A minibinder for a RadC-like JAB domain

A surface that mixes greasy side chains with arginines poses a double problem: a partner must shield the nonpolar groups from water while leaving the charges solvated or paired. The site on this RadC-like JAB domain-containing protein from Sphingomonadaceae was such a surface, and its partner was a helical minibinder of 94 residues. All structures were computed, and every change in binding described here was predicted rather than measured.

Target sequence: MPLLDSTQFLLLNDEWTPIHRVSADDDWREVVHELLQHDSQWLVIEQQRFDDQSPAPRWADIRFSRAISRRLRPIEVKLADHVIQGRGHHFSFRAAGLL

Starting binder: MSEKEKKKEEAKEAMKELSKIFLKWDDLSEYSDDDEAIKEAAKAMVKKIKKLPDELDEDDLAVLRWIYEFIKKRAKNEEDREVAEVAKAFLKSQ

In the starting model, the binder's first helix lay along the target's tail, A96 to L99, and reached its R66 and R70. The third helix covered target F91, P57, W59 and I62. Each variant was made from the baseline, the best design up to that point. Mutated positions always refer to the binder.

The predicted verdict on D to V at position 26, with E to V at position 69, was greatly reduced binding. Binder D26 had formed salt bridges with target R66 and R70, while binder E69 had rested on target W59. Valine cannot pair with a charge and suits helices poorly, but the variant could not be placed reliably, leaving the cause uncertain.

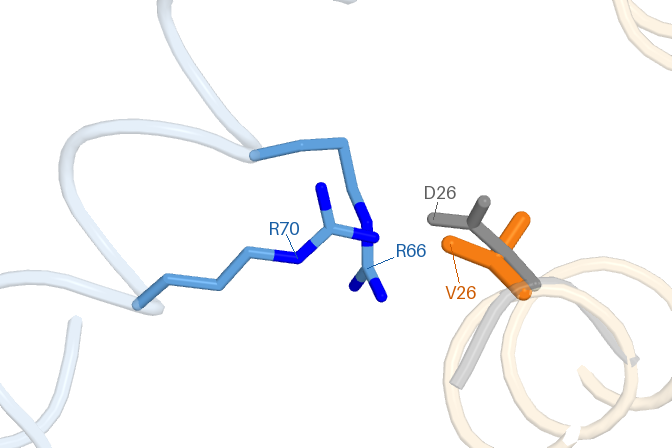
D to V at position 26, overlaid on the earlier pose, with the old side chain gray, the new one orange and target R66 and R70 blue. Here and below, any dashes link polar atoms that lie close in one sampled model; the description keeps to bonds found in a majority of the models.

With L to Y at position 23 and K to L at position 73, predicted affinity sank far below the baseline. Binder L23 had nestled among target R66, L98 and L99, and binder K73 had touched target W59. No dependable arrangement emerged, perhaps because tyrosine was too large and polar for the leucine's place.

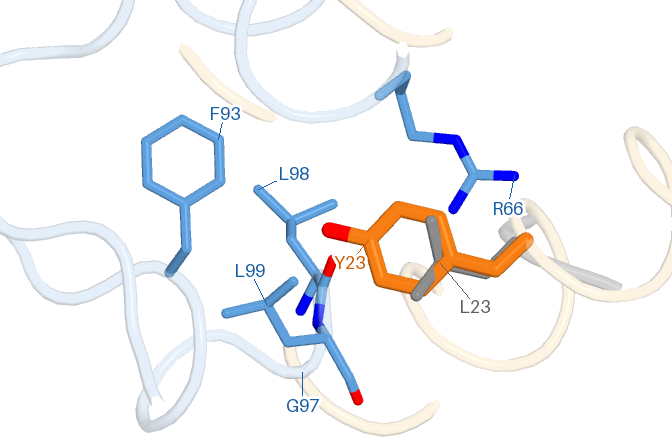
L to Y at position 23, overlaid on the earlier pose beside target R66, L98 and L99.

A variant with S to A at position 19 and A to L at position 62 came out far behind in computed affinity. The serine had hydrogen-bonded to the backbone of target A96, and binder A62 had sat against target P57. Either losing the hydroxyl or adding bulk could explain why no convincing complex was found.

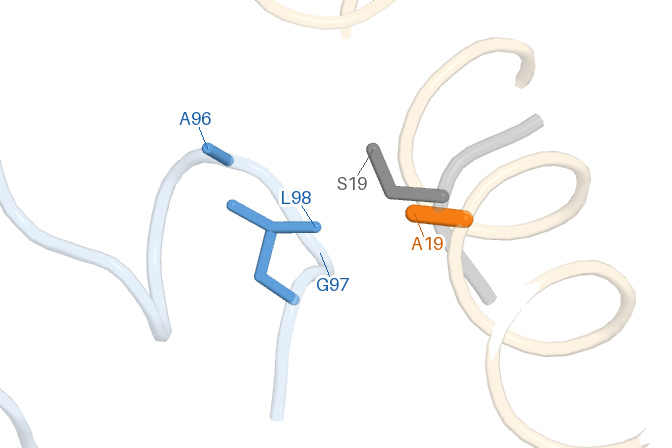
S to A at position 19, with target A96, G97 and L98.

For S to L at position 19 with A to W at position 62, the prediction was again much weaker binding. The new contacts could not be established. Both small residues had lain directly against target loops, so larger replacements may have held the helices away.

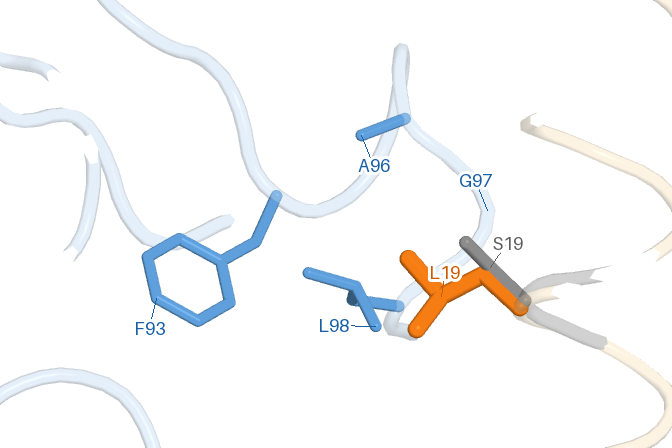
S to L at position 19, overlaid on the earlier pose beside target A96, G97 and L98.

Modelled affinity fell below the baseline with M to K at position 15, D to Q at position 27 and W to I at position 66. Position 15 still only grazed target A96, but the glutamine gave up a salt bridge to target R66. The isoleucine kept target P57 and I62 while exchanging W59 for R58. Binder L23 and D26 also lost contacts, so no single mutation could be blamed.

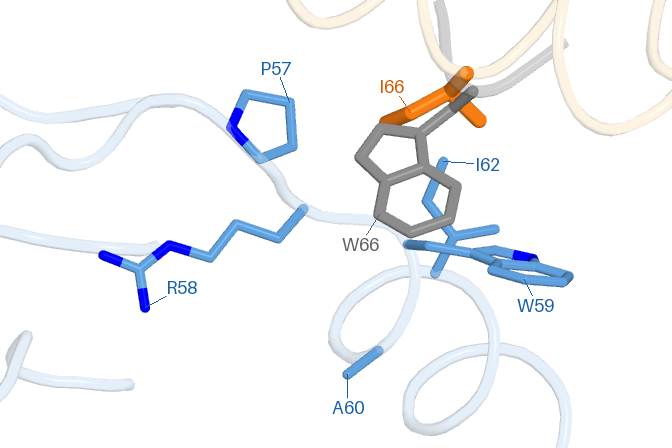
W to I at position 66, with target P57, R58, W59 and I62.

Set against the baseline, K to M at position 16 with S to Q at position 19 finished far behind in predicted affinity. Both original residues had lain against target A96 and G97, and the variant found no trustworthy placement. Glutamine can form hydrogen bonds, but was perhaps too long to stand in for serine.

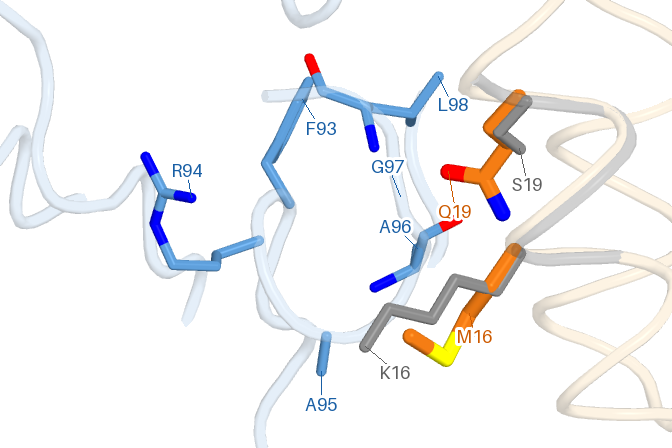
K to M at position 16 and S to Q at position 19, overlaid on the earlier pose beside target A96, G97 and L98.

The computed verdict on D to Q at position 26 with E to I at position 69 was reduced binding. The isoleucine still touched target W59, but the glutamine offered a hydrogen bond to target R66 in place of salt bridges. Binder D27 lost its bridge as well. Weaker charge pairing may have outweighed the new packing against target A56 and R66.

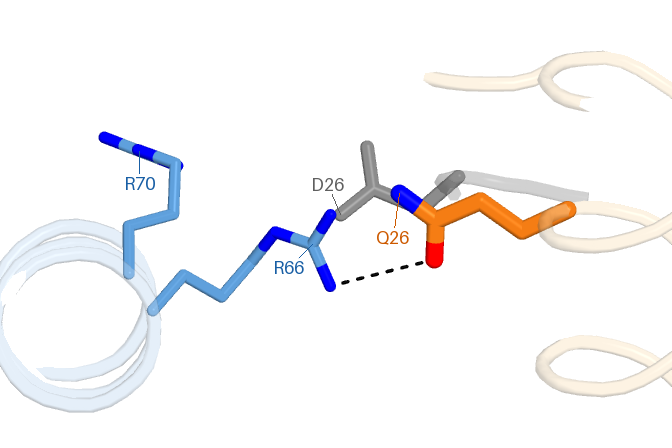
D to Q at position 26, with target R66 and R70.

With E to P at position 69 and F to E at position 70, predicted affinity rose above the baseline. The proline made no lasting target contact. The glutamate lost phenylalanine's contact with target R63, but stayed against target W59 and hydrogen-bonded to it, while binder F22 also reached that ring. These gains may have offset a looser hold on the target's tail and proline's usual cost in a helix. Both mutations were carried forward.

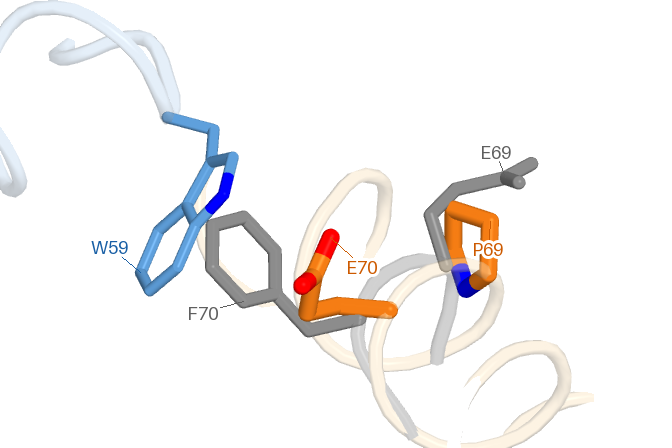
E to P at position 69 and F to E at position 70 beside target W59, with the old binder overlaid on the new pose.

The variant with E to W at position 70 came out ahead of this new baseline in modelled affinity. Tryptophan gave up the hydrogen bond but spread across target W59, I62, R63 and R66, and binder S19 and L23 regained their contacts with the tail. A broad aromatic ring can lie against both nonpolar groups and arginine side chains, which plausibly explained the gain. The mutation was kept.

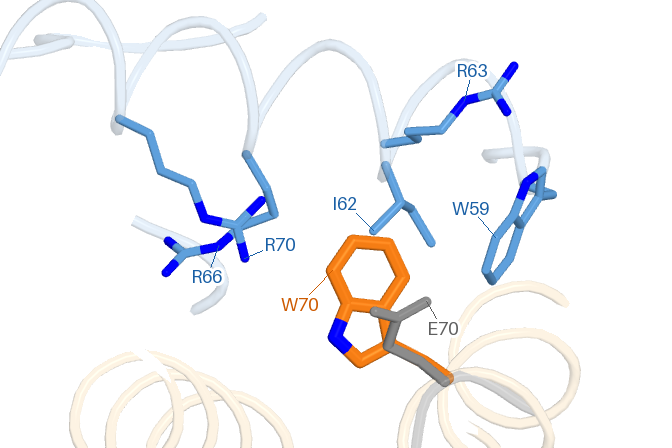
E to W at position 70 beside target W59, I62, R63 and R66, with the old binder overlaid on the new pose.

For L to Y at position 23 with E to A at position 58, the prediction was sharply reduced binding. Binder E58 had hydrogen-bonded to target S54 and touched target A56, and the variant could not be positioned with confidence. A second large loss involving tyrosine suggested crowding near target L98 and L99, although that mutation was never tried alone.

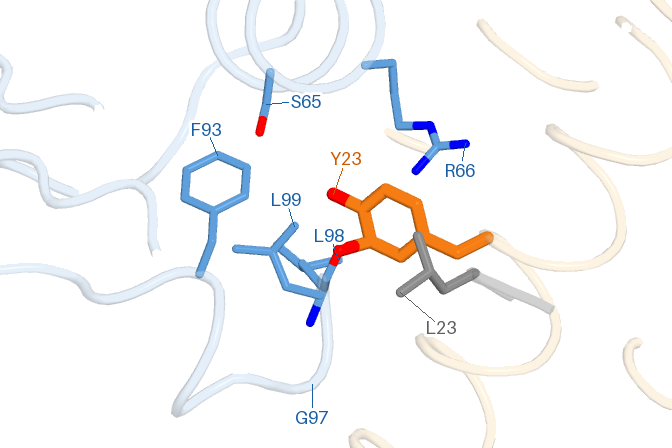
L to Y at position 23, with target R66, L98 and L99.

Expected affinity dropped below the baseline with D to V at position 26, Y to F at position 31 and W to L at position 66. Valine traded a salt bridge with target R66 for contact with target W59, and phenylalanine lost the tyrosine's hold on target R70 and R73. Leucine touched target P57 and R58 as well as W59 and I62, but binder L23, E30 and E58 shed contacts. The scattered losses apparently prevailed.

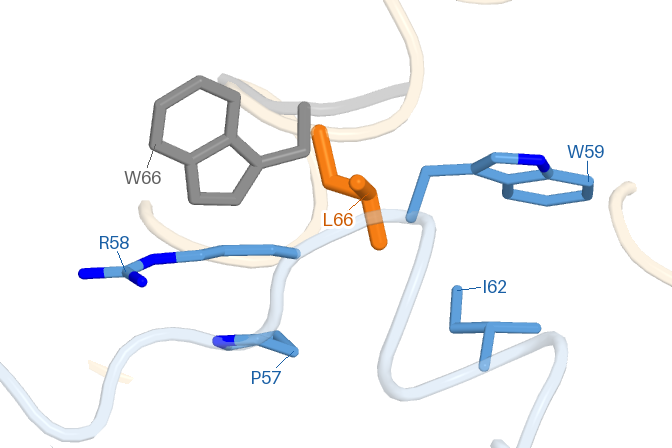
W to L at position 66 beside target P57, R58, W59 and I62, with the old binder overlaid on the new pose.

A variant combining D to L at position 26, W to V at position 66 and W to E at position 70 came out far ahead in predicted affinity. Leucine lay against target W59 and R66, valine fitted against target P57, R58, W59 and I62, and glutamate retained only W59. Binder F22 and R74 also closed around that ring, while binder E30 took over the salt bridge to target R66 from position 26. Removing two bulky tryptophans may have let both helices gather around the target's own. The three mutations shared the credit and entered the baseline together.

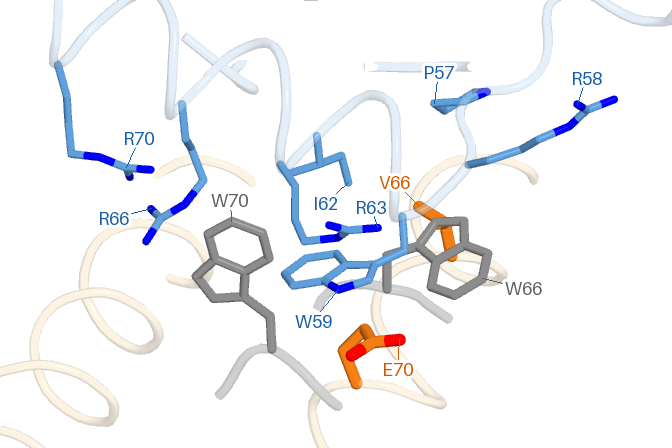
W to V at position 66 and W to E at position 70, with target P57, R58, W59, I62 and R66.

The modelled verdict on R to L at position 74 was reduced binding. Arginine had leaned on target W59, whereas leucine made no persistent contact. Since nothing else was mutated, arginine's reach, or the attraction between a cation and an aromatic ring, probably mattered.

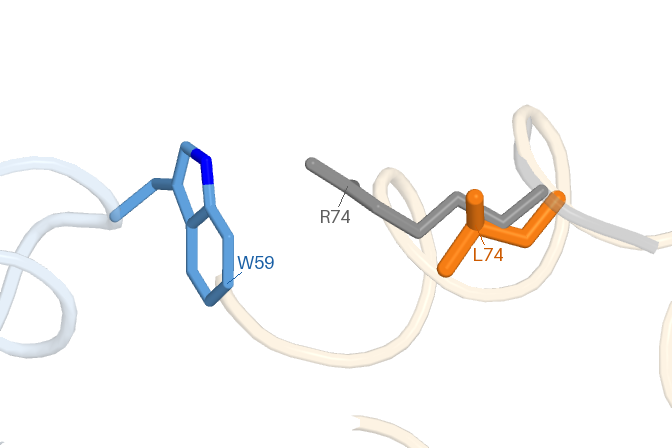
R to L at position 74, with target W59.

With S to A at position 19 and D to N at position 59, predicted affinity stayed about level, and the baseline was retained. Alanine lost the hydrogen bond to target A96 but still touched G97 and L98, and asparagine stayed against target F91. Small size therefore seemed more important than the hydroxyl at position 19. This cast suspicion on leucine at position 62 in the earlier alanine variant, though the surrounding design had since changed.

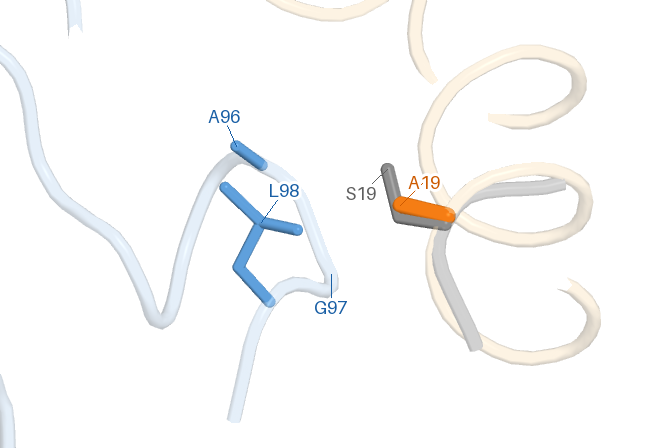
S to A at position 19, beside target A96, G97 and L98.

The variant with K to T at position 20 came out roughly even in computed affinity and was not adopted. Lysine had rested on target G97, which threonine only brushed, suggesting that this contact contributed little.

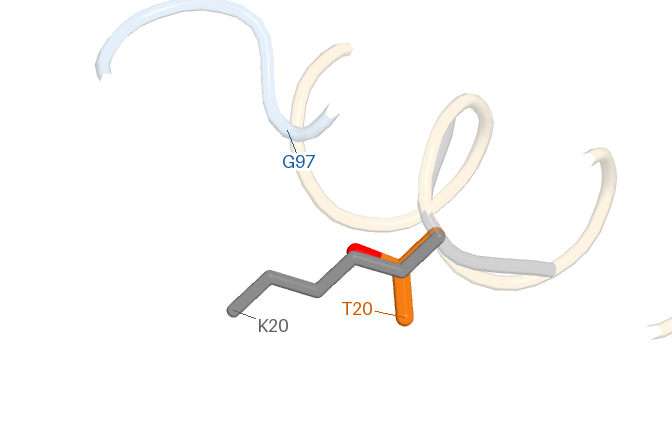
K to T at position 20, with target G97.

For L to F at position 26, the prediction was essentially unchanged binding, and leucine stayed. Phenylalanine kept target W59 but lost R66. Binder E30 also lost its bridge to that arginine, while binder L23 gained contact with it, so the changes may have balanced.

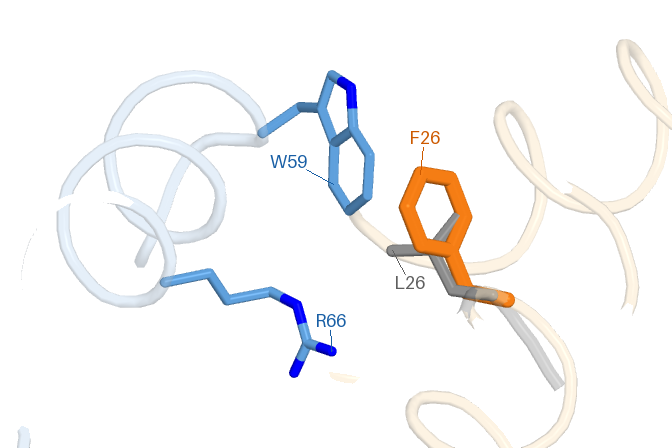
L to F at position 26, with target W59 and R66.

The best design overall carried L26, V66, P69 and E70. Its interface was modelled with confidence, and its predicted binding was far better than that of the start.

Final binder: MSEKEKKKEEAKEAMKELSKIFLKWLDLSEYSDDDEAIKEAAKAMVKKIKKLPDELDEDDLAVLRVIYPEIKKRAKNEEDREVAEVAKAFLKSQ

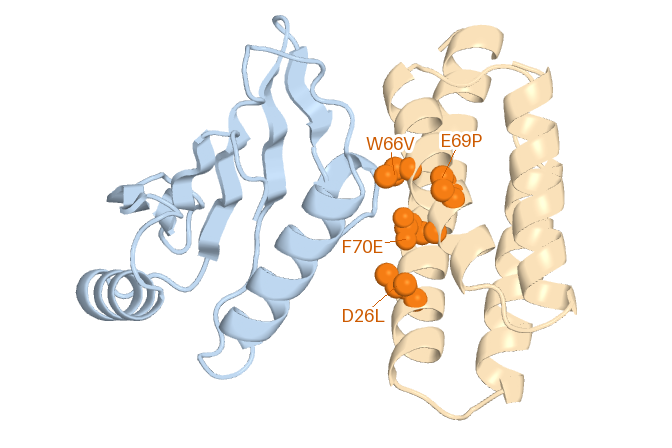
The final complex, with the target pale blue, the binder pale orange and side chains that differ from the start as orange spheres.

The predictions favored a binder that surrounded target W59, here with F22, L26, V66, E70 and R74. Position 26 accepted leucine or phenylalanine, and position 74 preferred arginine to leucine. Positions 66 and 70 had to be judged with their neighbors: tryptophan beat glutamate at 70 as a single mutation, yet the best combination paired glutamate with a compact valine at 66. Binder D27 and E30 supplied acidic partners for target R66, while P69 had no demonstrated merit of its own.

Along the target's loops, the predictions favored serine or alanine at binder position 19, leucine at 23 and alanine at 62, with some freedom at 20 and 59. The changes to avoid, as inferred from combined mutations, were added bulk at 19, 23 or 62 and the removal of salt bridges to the target's arginines without replacement.